# Fitting a nanobody to a bacterial CoA-binding domain

An arginine on a helix near the target's C-terminus marked this site: in the starting model, the nanobody's framework leaned against it while a CDR3 glutamate paired with its charge. The target was a bacterial CoA-binding domain-containing protein. All structures and binding changes here were computed from predicted interfaces, not measured.

Target sequence: MDLKEIMQYDNFVVAGDTLNEEKYAYKIKHELIDNGYKVYSVGKELKSLNDIEEEVDILDLCINPPAGLKLLKENKKKFKGVIIQPGAGSEEITKFLDENNYNYMDGCLLVGIRLYPKNVTKMYKK

Starting nanobody: QVQLQESGGGLVQAGGSLRLSCAASAADIRFAYMGWYRQAPGKERAAAAAALRNGRNDAADSVKGRFTISRDNAKNTVYLQMNSLKPEDTAVYYCAALALGPNDYEYWGQGTQVTVSS

Folding the sequences together gives this model.
Amino acid sequence: MDLKEIMQYDNFVVAGDTLNEEKYAYKIKHELIDNGYKVYSVGKELKSLNDIEEEVDILDLCINPPAGLKLLKENKKKFKGVIIQPGAGSEEITKFLDENNYNYMDGCLLVGIRLYPKNVTKMYKK
Amino acid sequence: QVQLQESGGGLVQAGGSLRLSCAASAADIRFAYMGWYRQAPGKERAAAAAALRNGRNDAADSVKGRFTISRDNAKNTVYLQMNSLKPEDTAVYYCAALALGPNDYEYWGQGTQVTVSS
Repeated sequence: MDLKEIMQYDNFVVAGDTLNEEKYAYKIKHELIDNGYKVYSVGKELKSLNDIEEEVDILDLCINPPAGLKLLKENKKKFKGVIIQPGAGSEEITKFLDENNYNYMDGCLLVGIRLYPKNVTKMYKK
Repeated sequence: QVQLQESGGGLVQAGGSLRLSCAASAADIRFAYMGWYRQAPGKERAAAAAALRNGRNDAADSVKGRFTISRDNAKNTVYLQMNSLKPEDTAVYYCAALALGPNDYEYWGQGTQVTVSS
């Protein structure tokens, strides 16, 4: 699984602090929205991946590794893939993902958004 | 403060090659997502051309196979090797670092002009 494949999906879950402007989770959420993706936020907003009623495609782990592992172990949603942001991974997380047959990669969604942009942004905004 | 300094831009004929350099100071680039971005004339935003982390190269479709990003850790420098240049590659090229940490932001160089003539 690579960034190009990930950016073909529309429904993203960002796990992390999406309310603090100084956090990467906040920046990722807003760049996804600005680029026409649907985003659900878990951690500071929703408390569990299972609180999302809608279909999801990609889980972005942008949270400390113990918290990310807890979210994964509690998860009942079916993700097409998991992207692990720098600093969000651990051996325990990759072991869990491997044992449960997840598709995953280490990467950064900001890089994906910017390498493979949709053709729809900032058309009518100041 | 992290500082990025680009060099190696200039005027080149179509089909030619250039190598851009990005020297970093005040930060160790080994652990950052390093990338090259370009802003073509008349475009509102720079688009990513290539990115590098942990030896993995990613490139935009428009430059794949022609541009290669690499790193020299001893010099704390990132390179963009540009081959088979086309007029549509004309742009200001920026080096950028996505820093890692709780308060980290993007760091950008000042840019270097690349002009590809017919």

Numbering runs sequentially along each chain, not by an antibody scheme. Besides that arginine, R114, the target offered nonpolar surface at L3, P86 and V111, and positive charges at K4 and K27. Each nanobody mutant was built on and compared with the baseline, the best design up to that point.

## 1. Positions 98 and 105

Swapping L to M at position 98 and Y to K at position 105 was predicted to be beneficial. Both lay in CDR3. The methionine, like the leucine, only grazed target Y24, V111 and R114, while residue 105 traded packing against target E22 for a backbone hydrogen bond to Y24.

Elsewhere, binder Y33 gained a hydrogen bond to the target's G107 backbone, binder A47 took over from A48 against target R114 and L115, and binder A59 lost its backbone bond to target Y116. Neither swap could be credited alone, and both entered the baseline.

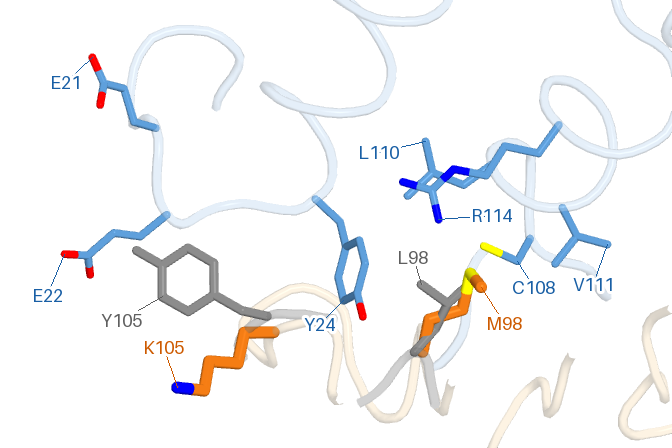
L to M at position 98 and Y to K at position 105, with old side chains gray, new ones orange, and target residues including E22, Y24 and R114 blue. Here and below, any dashes link polar atoms that lie close in one sampled model; the text follows the consensus of the predictions, so the two can differ.

## 2. Positions 58 and 105

Combining D to N at position 58 with K to V at position 105 brought a large predicted loss. In CDR2, D58 had touched and hydrogen-bonded to target Y116, while the K105 backbone had bonded to target Y24. The mutant could not be placed reliably, leaving no new contacts to interpret. Removing the carboxylate or putting a β-branched residue in CDR3 might have been responsible. Both swaps were dropped.

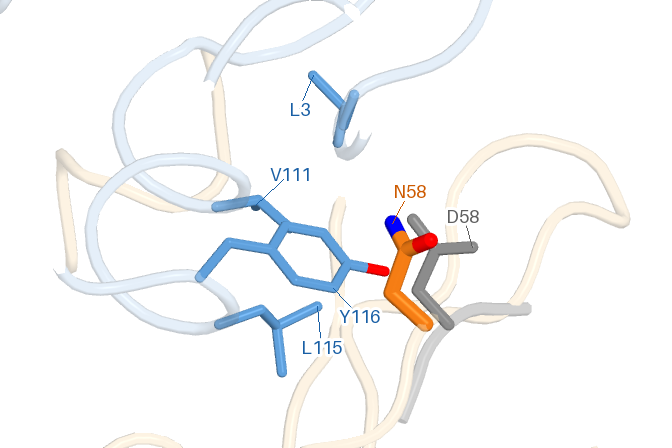
D to N at position 58, laid onto the earlier design's pose beside target L3, V111, L115 and Y116.

## 3. Position 33

Y to G at position 33 was predicted to be strongly deleterious. This CDR1 tyrosine had covered target P86, G107, C108 and V111 and hydrogen-bonded to the G107 backbone. With glycine, no convincing arrangement of the complex emerged, plausibly because nothing replaced the ring over that largely nonpolar patch. The tyrosine stayed.

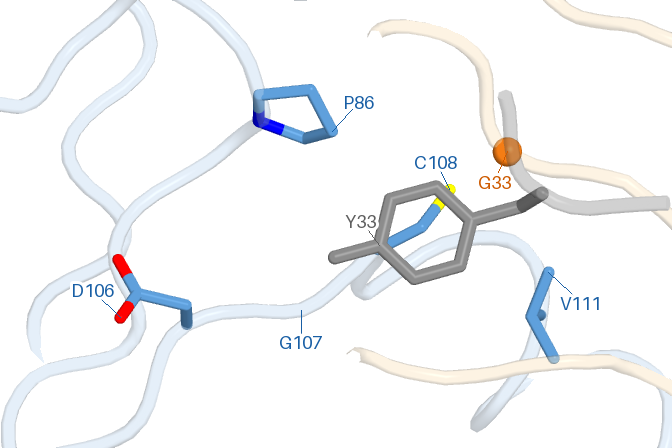
Y to G at position 33, with target P86, G107, C108 and V111.

## 4. Position 32

A large predicted gain came from A to G at position 32. The CDR1 alanine had made no consistent contact, and glycine merely brushed target P86. Its neighbour Y33, however, left target P86 and G107 and formed a hydrogen bond to R114, while binder A50 settled against target V111 and binder L52 against G107.

Glycine permits backbone angles and close approaches that alanine resists, so it may have let the surrounding residues seat better. This mutant became the baseline.

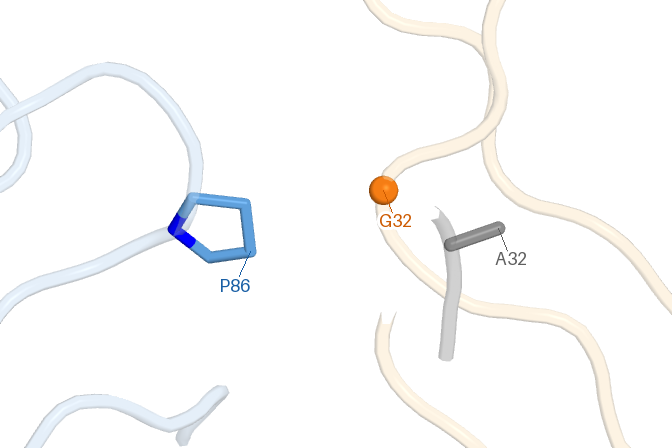
A to G at position 32, beside target P86.

## 5. Position 58

D to F at position 58 was predicted to be neutral. Aspartate had rested against target L3; the ring kept that contact and also reached M105 and V111. Binder R56 meanwhile lost its own packing against target M105, so the extra hydrophobic contact may simply have offset what was given up. The baseline kept aspartate.

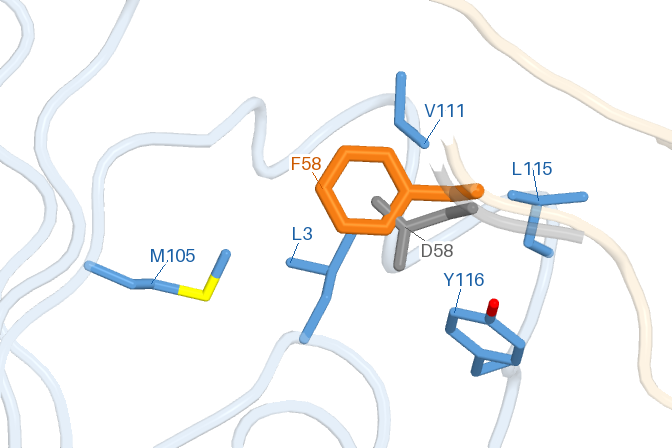
D to F at position 58, with target L3, M105, V111 and Y116.

## 6. Position 99

Changing A to L at position 99 was predicted to be very harmful. Either CDR3 residue bonded to target Y24 through its backbone, so leucine added no direct contact. Binder Y33 slipped from target R114 back to P86 and G107, binder A50 and L52 lost their packing, and binder E106 approached the like-charged target E31. The added bulk probably disturbed how the loops sat together. Alanine was retained.

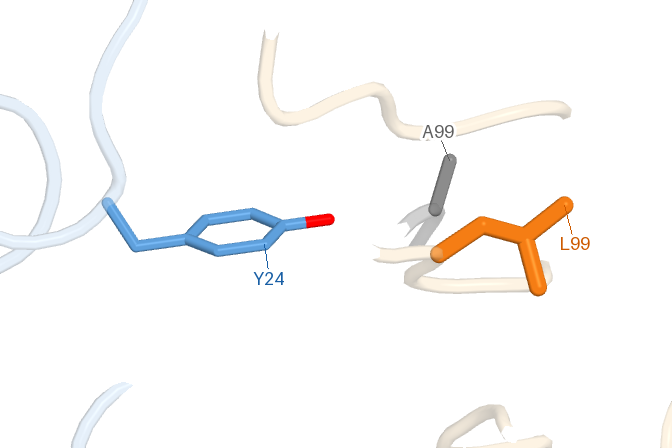
A to L at position 99, beside target Y24.

## 7. Positions 33 and 54

Y to F at position 33, together with N to D at position 54, gave a large predicted loss. Y33 had lain against target V111 and hydrogen-bonded to R114, while N54 in CDR2 had skimmed target D106. The mutant's placement was too uncertain to read. Phenylalanine lacks the hydroxyl, and aspartate would bring a negative charge near another, so either swap could have hurt. Neither was kept.

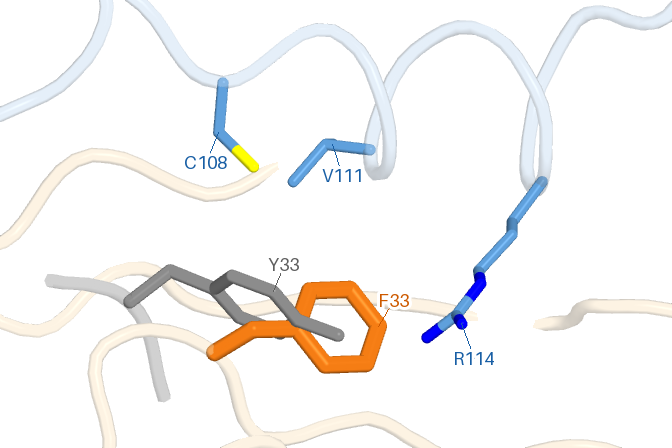
Y to F at position 33, with target C108, V111 and R114.

## 8. Position 104

D to E at position 104 was predicted to be helpful. This CDR3 aspartate had sat against target K23 and Y24 and accepted a hydrogen bond from the Y24 backbone. Glutamate preserved those contacts and added a salt bridge with K23, although its own backbone no longer bonded to target E22 and K27. The extra methylene apparently brought the carboxylate within reach of the lysine. The swap was carried forward.

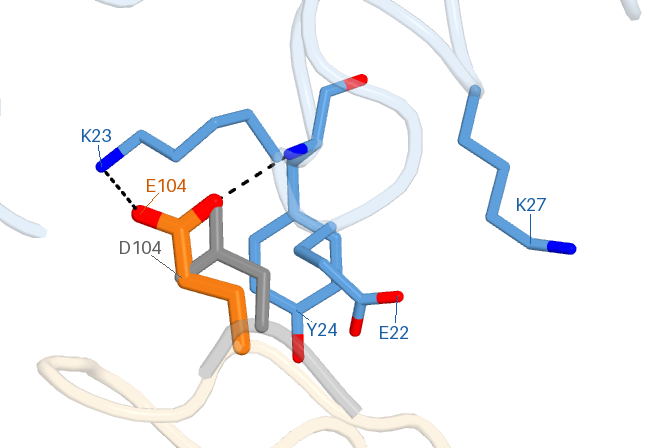
D to E at position 104, with target E22, K23, Y24 and K27.

## 9. Position 54

Predicted binding hardly moved with N to G at position 54. Asparagine's glancing contact with target D106 disappeared, as did the hydrogen bonds from binder Y33 to target R114 and from binder D58 to target Y116. The contacts did not explain why those losses cost so little. The baseline was unchanged.

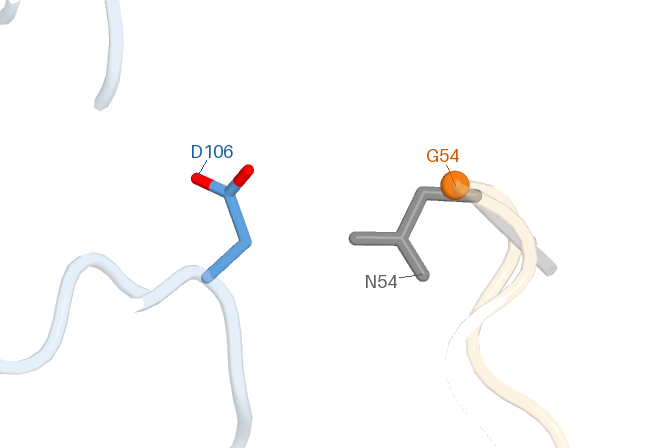
N to G at position 54, beside target D106.

## 10. Position 100

L to I at position 100 was predicted to be harmless, with no gain either. Both isomers lay against target P86, suggesting that this CDR3 contact was indifferent to where the aliphatic chain branched. Leucine remained.

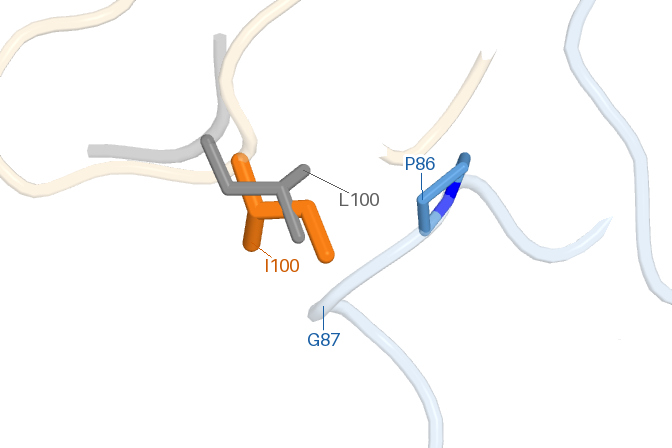
L to I at position 100, with target P86 and G87.

## 11. Position 105

The prediction for K to R at position 105 was neutral. Arginine kept both the positive charge and the hydrogen bond to target Y24. Because that bond came from the binder's backbone, a guanidinium group presumably had little to add. The baseline kept lysine.

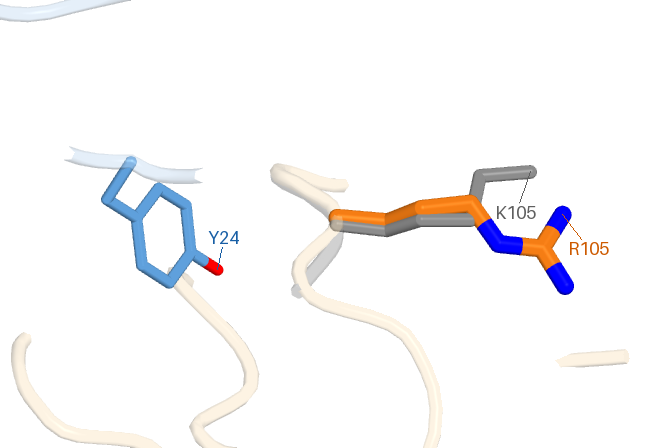
K to R at position 105, beside target Y24.

## 12. Position 32

Reverting G to A at position 32 was predicted to be strongly deleterious. The light touch on target P86 vanished and the nanobody shifted. Binder Y33 exchanged its bond to target R114 for packing against G107, binder L52 moved from target G107 to L3, and binder A50 left target V111. Binder K64 also came near the like-charged target K4. Even a methyl group seemed enough to unsettle the fit, and glycine stayed.

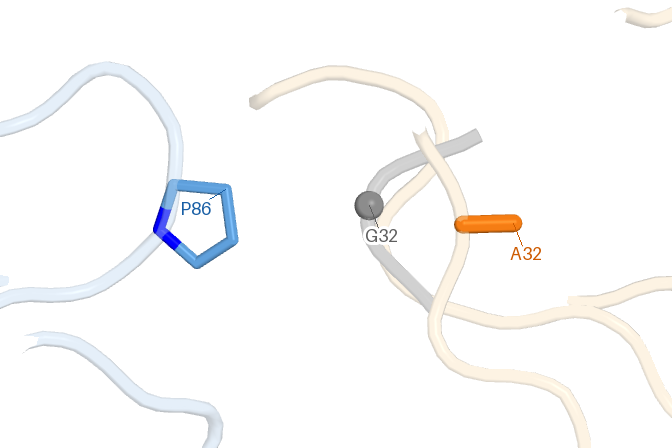
G to A at position 32, beside target P86.

## 13. Position 32

G to W at position 32 produced a large predicted loss. Where glycine had brushed target P86, the indole found no lasting contact. Binder Y33 returned to target P86 and G107, giving up V111 and R114, and binder L52 came off G107. With both a small and a large side chain faring poorly, the position probably needed glycine's compactness or backbone freedom. The swap was discarded.

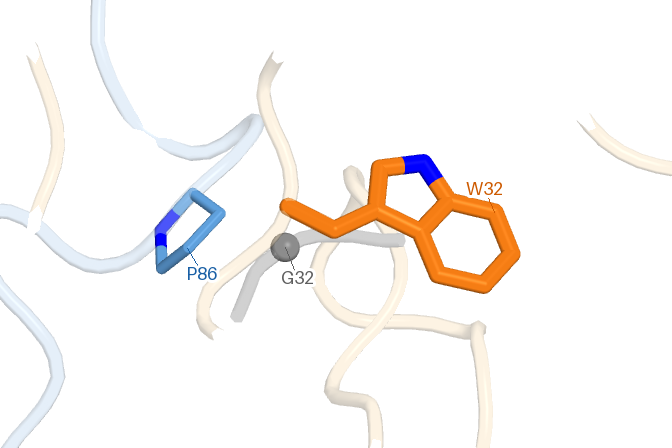
G to W at position 32, beside target P86.

## 14. Positions 98 and 105

Pairing M to L at position 98 with K to T at position 105 was predicted to be harmful. Methionine had by now settled against target Y24 and C108, whereas leucine reached only Y24. Threonine lost the backbone bond that lysine had made to Y24. Both mutants with a β-branched residue at 105 had thus fared worse, but each carried a second swap, so the cause remained open. M98 and K105 stayed.

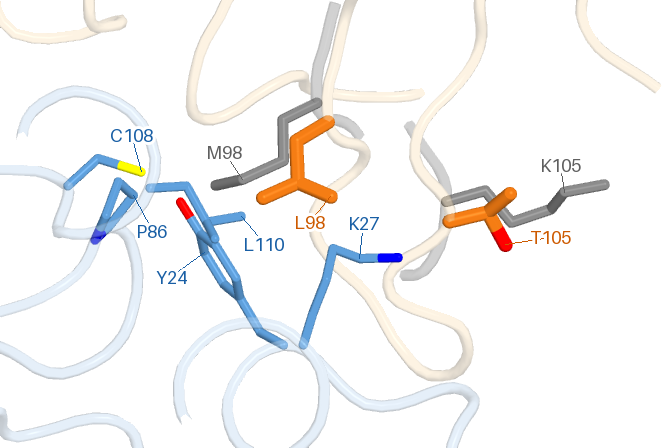
M to L at position 98 and K to T at position 105, with target Y24, K27, P86 and C108.

## 15. Position 58

D to E at position 58 yielded a predicted gain. Aspartate had touched target L3 and hydrogen-bonded to Y116; glutamate did both and also lay against V111 and Y116. The longer chain seemed to add packing while keeping a hydrogen-bonding tip, which phenylalanine lacked. Farther away, binder E106 gained a salt bridge with target K27 but drew near the like-charged E31. The swap was kept.

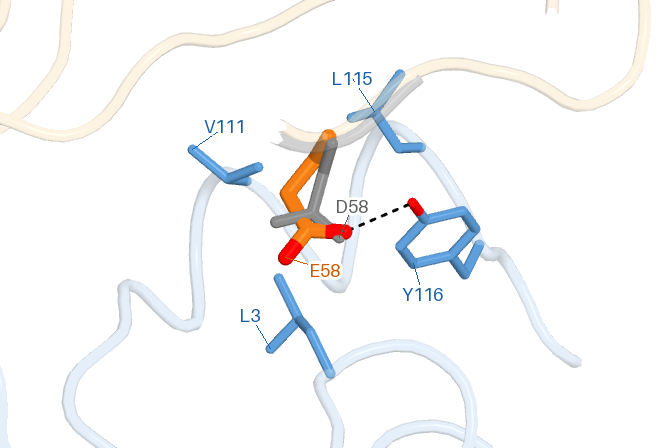
D to E at position 58, with target L3, V111, L115 and Y116.

## What this target wants from a binder

Best design overall: QVQLQESGGGLVQAGGSLRLSCAASAADIRFGYMGWYRQAPGKERAAAAAALRNGRNEAADSVKGRFTISRDNAKNTVYLQMNSLKPEDTAVYYCAAMALGPNEKEYWGQGTQVTVSS

Carrying G32, E58, M98, E104 and K105, it showed a large predicted gain over the start, with a confidently modelled interface.

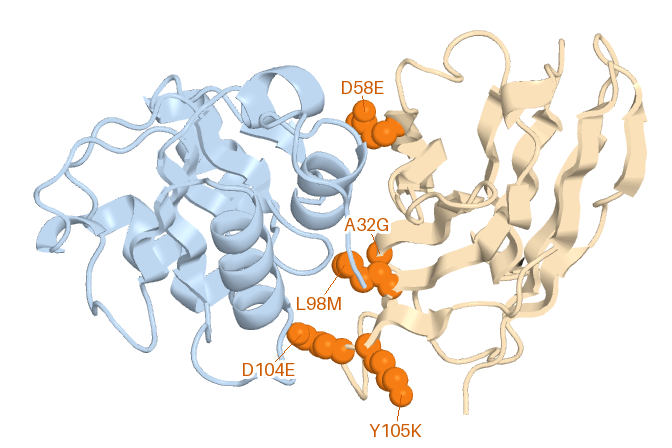
The final complex, with the target pale blue, the binder pale orange and side chains that differ from the start as orange spheres.

The predictions favored surrounding target R114 with polar partners: binder Y33 and framework Y37 for hydrogen bonds, and E106 for a salt bridge. Next to Y33, they strongly preferred glycine at position 32, although it scarcely met the target.

They also favored glutamate over aspartate at binder position 58, for packing around target V111 and Y116, and at 104, for reaching target K23. Another binder acid, D61, paired with target K4. In CDR3, nonpolar side chains suited the surface at target Y24, P86 and C108, with methionine at 98 and leucine or isoleucine at 100, while binder positions 99 and 105 held Y24 through their backbones.

The clearest things to avoid, by these predictions, were adding a side chain at 32, stripping the tyrosine from 33 and putting bulk at 99. The cases against phenylalanine at 33, aspartate at 54, asparagine at 58, leucine at 98 and β-branching at 105 were less certain, resting only on paired swaps.